The target is an archaeal DUF1937 family protein.

Target sequence: MTTYADKLITEDILDRMEKKWPTIAGQSKSKKSKSKIEYLAIPYMHENKFIMEFRAMVSDVISADLMKQGRLIYAPISACHHIAVKYGLPRDWEFWAAMDEEFIKACGKVLVITLKGWKESTGVTAEIKLAKKYGIPIEYIDPEPYIKL

Starting binder sequence: MISERLLFLILFIIFVYERFKRLYGTINEQDKKNFIEFAEEFLEAHGNSDKKEAIKFIRKIIER

Predicted complex (target, then binder):
Amino acid sequence: MTTYADKLITEDILDRMEKKWPTIAGQSKSKKSKSKIEYLAIPYMHENKFIMEFRAMVSDVISADLMKQGRLIYAPISACHHIAVKYGLPRDWEFWAAMDEEFIKACGKVLVITLKGWKESTGVTAEIKLAKKYGIPIEYIDPEPYIKL
Amino acid sequence: MISERLLFLILFIIFVYERFKRLYGTINEQDKKNFIEFAEEFLEAHGNSDKKEAIKFIRKIIER
């Protein structure tokens, strides 16, 4: 019987988060402006799986920091990396492109994380091209402060 | 004495290893080779002069 105990633990965690993060919850209620969601583009695909894991971790860390500042972040790598590994999905741009294009069309800004390899990344290159196609502004973020702490 | 900066880089590398183990479930010998390769490239790219000593320490941790 794990359901009841899991429910109590989950409710306690959510209550503590609400007490620590009330401003973030309030900010999500803006309804009439253009989208404020910012799409986080980071190089991901690599032959060395540990480099992919590192890149996913950097996506998480940067997303968390931006979210703490009250920014509204969608990071496709953070959202999908574990799904792709656990359920055997392809990890290349070609497989994810249709979904990611829809998010880029809907977002208000694309954040390009200039992590080593970003210029050679098929995914990042495509995401920049899509942002330009749809007139979505691009901001470049240096990941080094998050790695050199 | 390992600098605070080098210690952080080593811990970051070890955290990547632990994330991998948790997600993939197992670490085979090829995975260990790929991890050391990652660790070497990470230390080279992120600016430390004691790469060899850091790698020796990391090898001991993953081989235990």

All structures and outcomes here were predicted by computation, not measured in an assay.

## Variant 1: R5Y

R5Y left predicted binding essentially unchanged from the starting design. Arg5, in the binder's first helix, had only grazed target Leu149, whereas the tyrosine lay against target Lys148. The new contact brought no evident advantage, and the substitution was not kept.

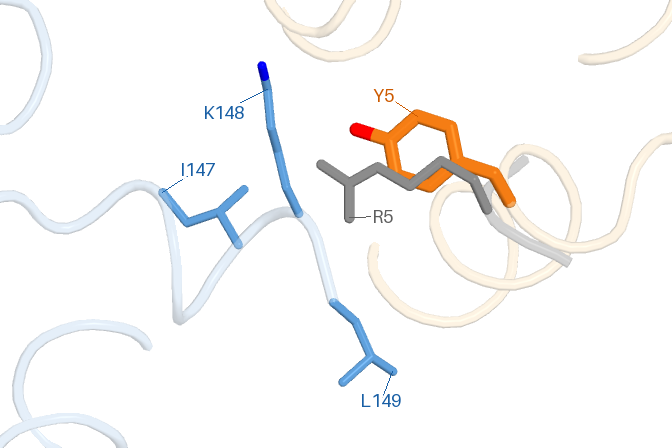
R5Y beside target Ile147, Lys148 and Leu149, with the old side chain in gray, the new one in orange and target residues in blue. Here and below, any dashes link polar atoms that lie close in one sampled model; the text follows the consensus of the predictions, so the two can differ.

## Variant 2: R5P + F20M

R5P + F20M gave a far poorer predicted binder. Binder Phe20 had rested against target Lys49 and Phe50, but the variant could not be placed reliably on the target. Proline may have disturbed the first helix, and methionine may have been a poor replacement for an aromatic ring; the two effects could not be separated.

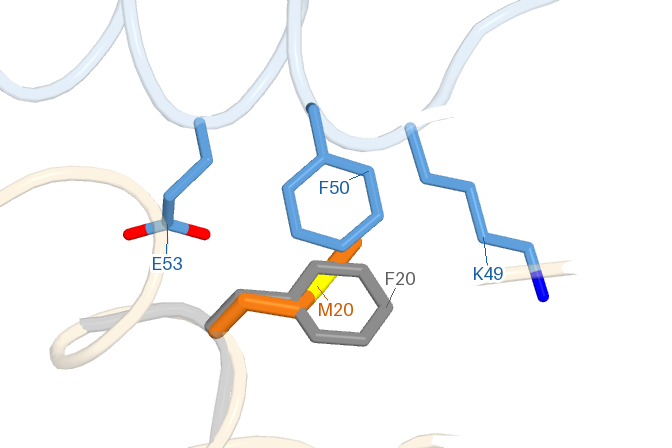
F20M, with the variant laid onto the earlier design's pose, near target Lys49, Phe50 and Glu53.

## Variant 3: Y17L + L23Y

Y17L + L23Y was computed to be unfavorable. Binder position 17 still touched target Phe50 as a leucine. At position 23, tyrosine kept the original contacts with target His81, His82 and Val85 but exchanged Lys86 for Glu53. Either a smaller side chain against Phe50 or a bulkier, more polar one beside the histidines could have been responsible.

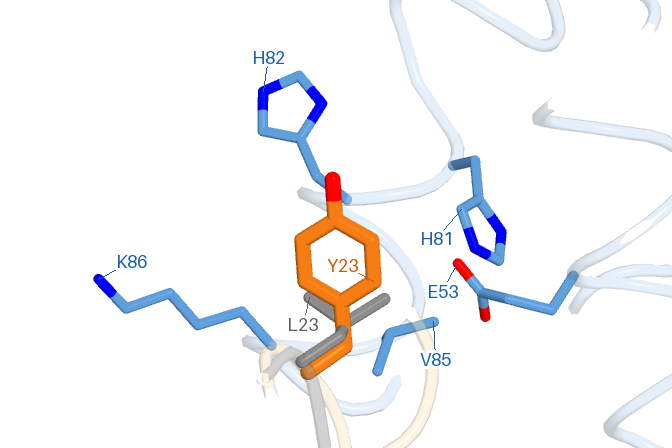
L23Y among target Glu53, His81, His82, Val85 and Lys86.

## Variant 4: F35I

With F35I, predicted binding stayed about the same. Isoleucine at this position in the binder's second helix met target Phe50, as phenylalanine had. Nearby, binder Asp31 and Asn34 lost contact with Phe50, binder Val16 gained it, and Asp31 formed a salt bridge with target Lys49. A branched hydrophobic side chain thus seemed tolerable, but Phe35 was retained.

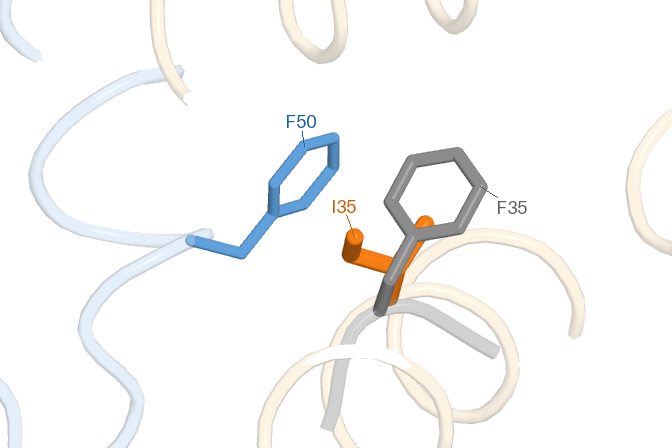
F35I next to target Phe50.

## Variant 5: F35H

F35H underperformed in silico against the best design so far, still the starting sequence. Histidine also contacted target Phe50, so the partner was the same. Since isoleucine had been tolerated, a ring probably mattered less here than a nonpolar surface, which the polar imidazole supplies poorly.

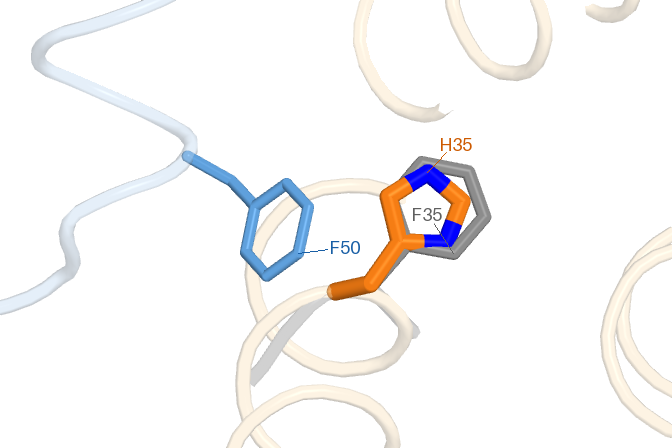
F35H next to target Phe50.

## Variant 6: F15I + F38I

F15I + F38I sharply reduced predicted binding. Binder Phe15 had packed against target Met57, which Ile15 scarcely reached. Binder Phe38 had met target Phe50 and Phe54, whereas Ile38 met Asn48 and Ile51 instead. The backbone hydrogen bond from binder Asn34 to target Asn48 also disappeared. Thinner hydrophobic packing was a plausible cause, although neither substitution was tested alone.

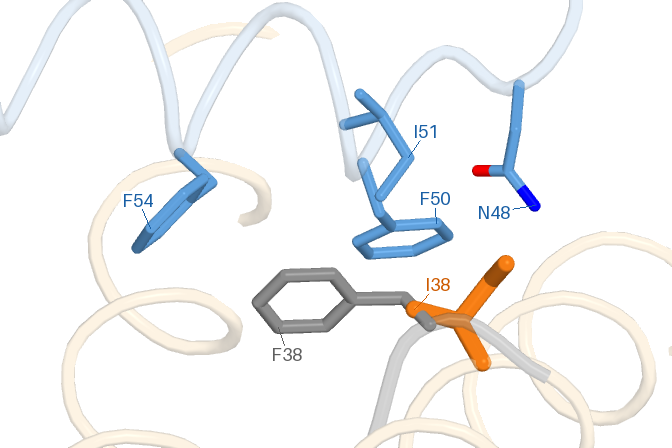
F38I with target Asn48, Phe50, Ile51 and Phe54.

## Variant 7: F15Y + N34Y

F15Y + N34Y was computed to be roughly neutral and was not carried forward. Binder Tyr15 preserved the contact with target Met57. Binder Tyr34 kept the backbone hydrogen bond to target Asn48 and the contact with Phe50, while adding packing against Asn48. The survival of the original interactions may explain why the pair was tolerated.

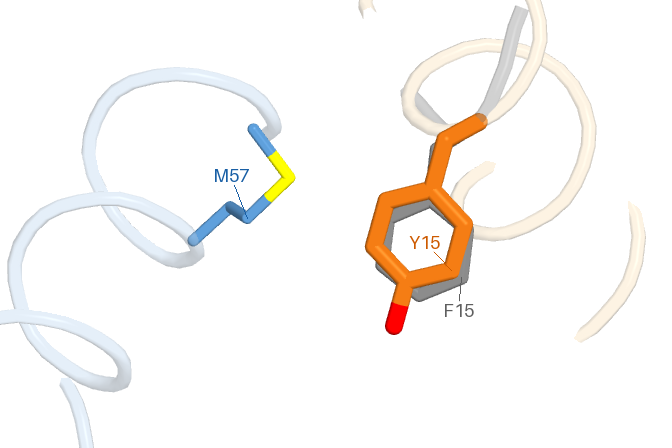
F15Y beside target Met57.

## Variant 8: F12Y

F12Y performed about as well in silico as the best design so far. Like binder Phe12, the tyrosine lay against target Phe54 and Met57, and it also reached Ile147. The site apparently had room for a hydroxyl group but gained little from it, so the substitution was set aside.

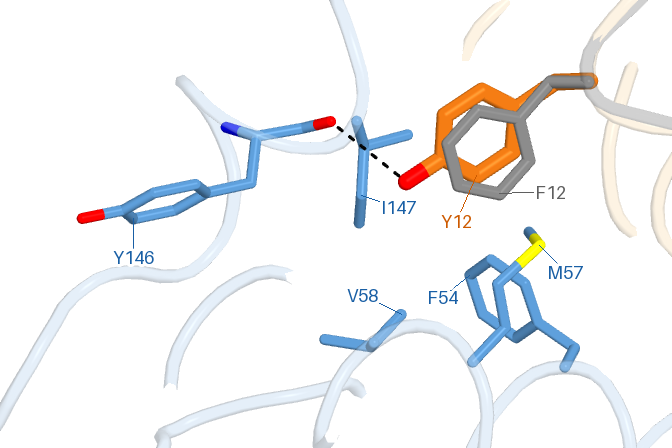
F12Y among target Phe54, Met57, Val58, Tyr146 and Ile147.

## Variant 9: L23N

L23N produced a poorer predicted binder. Binder Leu23 had nestled against target His81, His82, Val85 and Lys86. Asparagine gave up this packing and formed a hydrogen bond to target Glu53. A polar group must shed water to make such a bond, and the net gain probably did not repay the lost nonpolar contact.

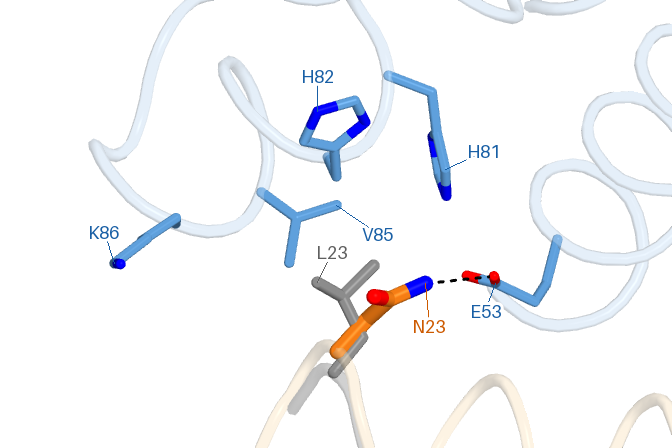
L23N with target Glu53, His81, His82, Val85 and Lys86.

## Variant 10: L23M + E37Q

L23M + E37Q made no appreciable difference to predicted binding, and neither substitution was kept. Binder Met23 packed against target His82 and Val85 and made a backbone hydrogen bond to Lys86. Binder position 37 only brushed target Asn48, before and after. Together with L23N, this suggested that position 23 suited a medium-sized hydrophobic side chain.

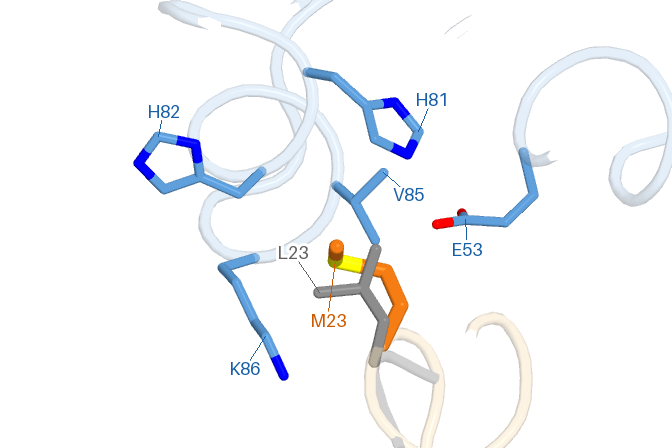
L23M, with the old binder laid onto the new pose, near target Glu53, His81, His82, Val85 and Lys86.

## Variant 11: F20L

F20L was computed to be strongly unfavorable. Leucine retained the contacts of binder Phe20 with target Lys49 and Phe50 and added Glu53, but binder Tyr24 lost its hydrogen bond to target Arg91. The flat phenyl ring may have provided a fit that also held Tyr24 in position. Touching the same residues did not ensure an equivalent interface.

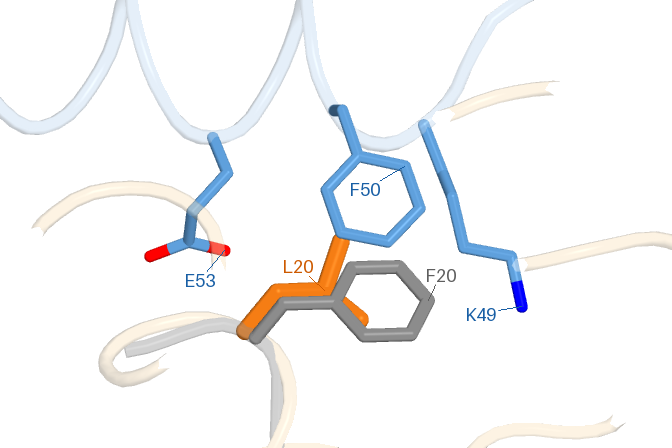
F20L beside target Lys49, Phe50 and Glu53.

## Variant 12: F12V + Y24D

F12V + Y24D greatly reduced predicted binding, and no dependable arrangement of the complex emerged. Binder Phe12 had contacted target Phe54 and Met57, while binder Tyr24 had packed against target Lys49 and Val85 and hydrogen-bonded to Arg91. Both replacements were smaller, and aspartate was perhaps too short to span the tyrosine's site, but the loss could not be assigned to either alone.

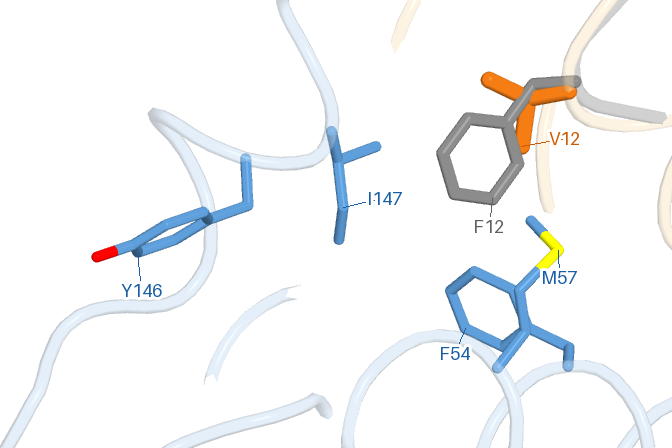
F12V, with the variant laid onto the earlier design's pose, near target Phe54, Met57, Tyr146 and Ile147.

## Variant 13: F35M

The F35M variant was a poorer predicted binder. Methionine still touched target Phe50, and binder Asn34 gained packing against target Asn48, so the contacts did not explain the decline. Because isoleucine was tolerated while histidine and methionine were not, position 35 may have needed a side chain that was both nonpolar and fairly rigid.

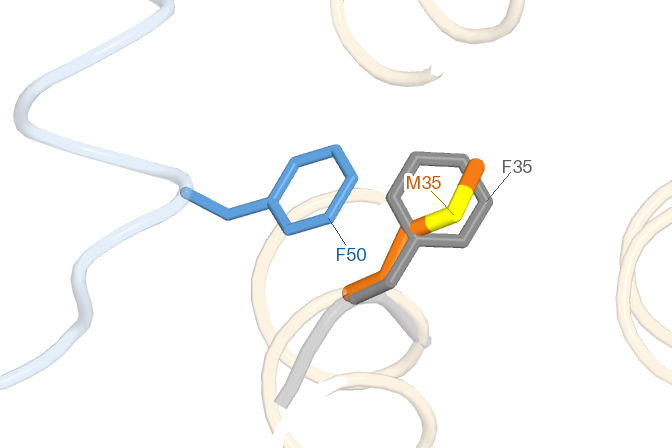
F35M next to target Phe50.

## Variant 14: F20Q

F20Q underperformed by a wide margin in silico. The ring that had rested on target Lys49 and Phe50 became a flexible polar amide, and the binder's placement became uncertain. As hydrophobic leucine had also fared badly, binder position 20 appeared to depend on the size and shape of phenylalanine.

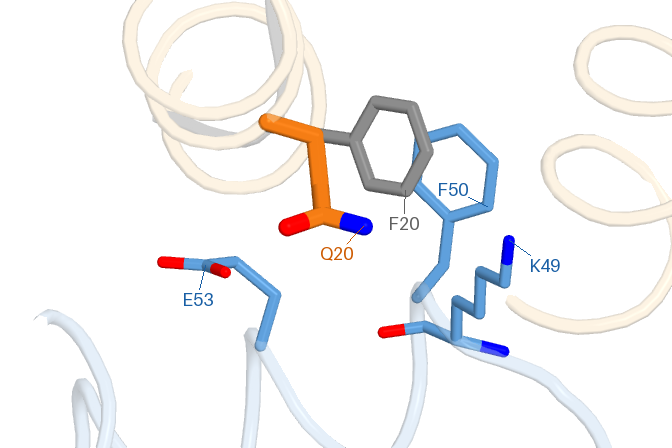
F20Q, with the variant laid onto the earlier design's pose, near target Lys49, Phe50 and Glu53.

## Variant 15: I2L + Y24R

I2L + Y24R yielded a much poorer predicted binder, whose position on the target could not be trusted. Binder Ile2 lay in a loop and had made no consistent target contact. Replacing binder Tyr24 put a positive charge at a site bordered by target Lys49 and Arg91. Repulsion and the loss of the tyrosine's interactions were reasonable explanations, though Y24R was not examined separately.

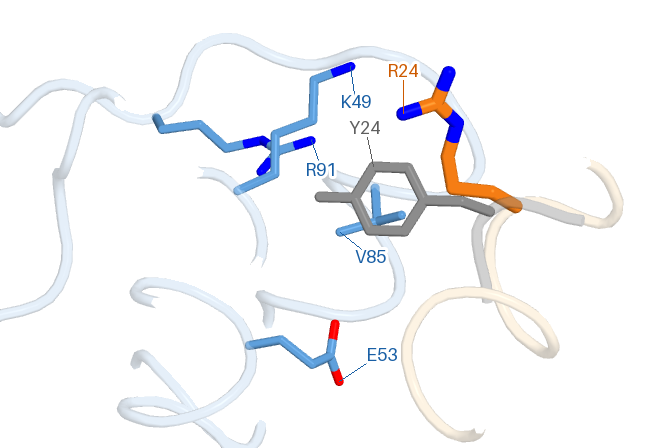
Y24R with target Lys49, Glu53, Val85 and Arg91.

## Variant 16: R19F

With R19F, predicted binding was severely reduced. Binder Arg19 had formed salt bridges with target Glu53 and Asp60 while packing against Glu53 and Met57; the variant had no well-defined binding mode. Phenylalanine offers nonpolar surface but no charge, so it presumably left this acidic patch without a suitable partner.

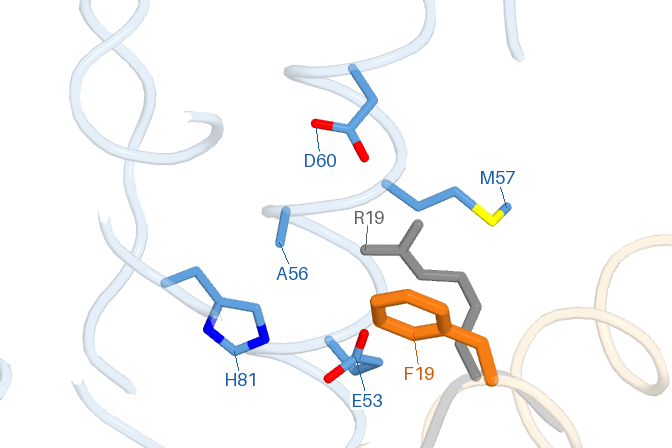
R19F, with the variant laid onto the earlier design's pose, near target Glu53, Ala56, Met57, Asp60 and His81.

## Variant 17: F8R

F8R improved predicted binding and replaced the starting sequence as the best design so far. Binder Phe8 had packed against Leu149, the last residue of the target chain. Arginine only skimmed target Lys148 and Leu149, and binder Val16 lost contact with target Met57, so the contacts offered no clear explanation. A charged side chain may have suited this edge of the interface, near the target's terminal carboxylate.

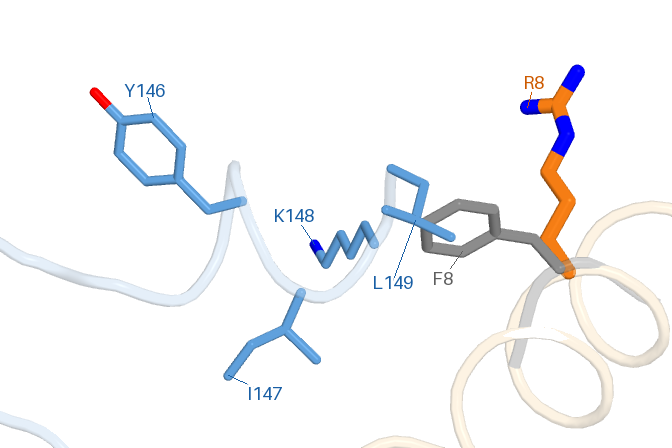
F8R beside target Tyr146, Ile147, Lys148 and Leu149.

## Variant 18: F12I + N34Q

F12I + N34Q, added to the design carrying Arg8, outperformed it in silico, and both substitutions were kept. Binder Ile12 made only glancing contact with target Phe54, Met57 and Ile147, giving up the closer packing of Phe12. Binder Gln34 preserved the backbone hydrogen bond to target Asn48 and the contact with Phe50, and added packing against Asn48 and hydrogen bonds to the backbone of Glu47 and Lys49. Binder Asp31 also gained a salt bridge with target Lys49. Glutamine's extra methylene may have brought its amide within reach of the target backbone, although the gain could be credited only to the pair.

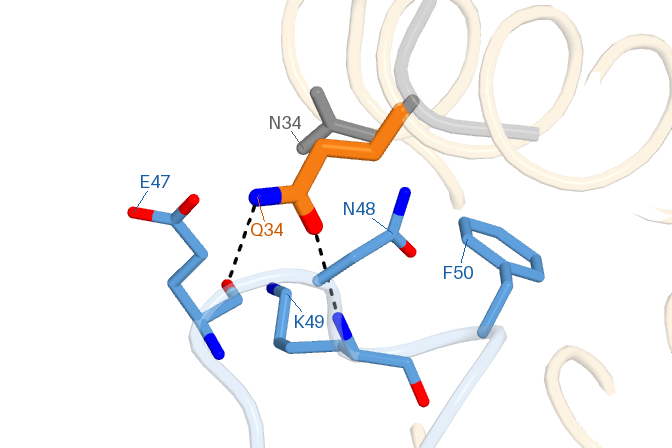
N34Q with target Glu47, Asn48, Lys49 and Phe50.

## The final design

The best design overall carried F8R + F12I + N34Q. It was a far better predicted binder than the starting design, and its interface was modelled with confidence.

Final binder sequence: MISERLLRLILIIIFVYERFKRLYGTINEQDKKQFIEFAEEFLEAHGNSDKKEAIKFIRKIIER

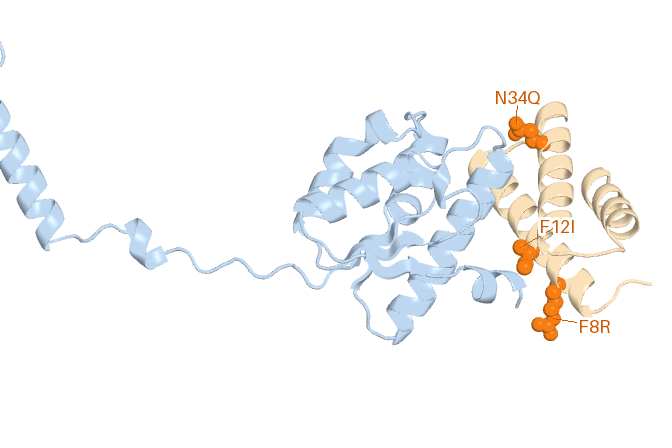
The whole final complex, with the target in pale blue, the binder in pale orange and the side chains that differ from the start as orange spheres.

The predictions favored a hydrophobic face against target Phe50, Phe54 and Met57, supplied by binder Phe15, Val16, Phe20, Phe35, Phe38 and Phe42. Position 20 did best with phenylalanine, and position 35 with phenylalanine or isoleucine. Around this face, they favored leucine or methionine at binder position 23 against target His82 and Val85, arginine at 19 opposite target Glu53 and Asp60, and tyrosine at 24 reaching target Arg91. They also favored binder Arg8, which hydrogen-bonded to the backbone of target Leu149 in the final model, and the combination of binder Ile12 with a Gln34 that engaged the target backbone.

The predictions argued against leucine or glutamine at binder position 20, phenylalanine in place of the charge at 19, a small polar residue at 23, and a polar or flexible one at 35. On the less direct evidence of paired substitutions, they also disfavored a charge at 24 and the removal of the rings at 15 and 38 together.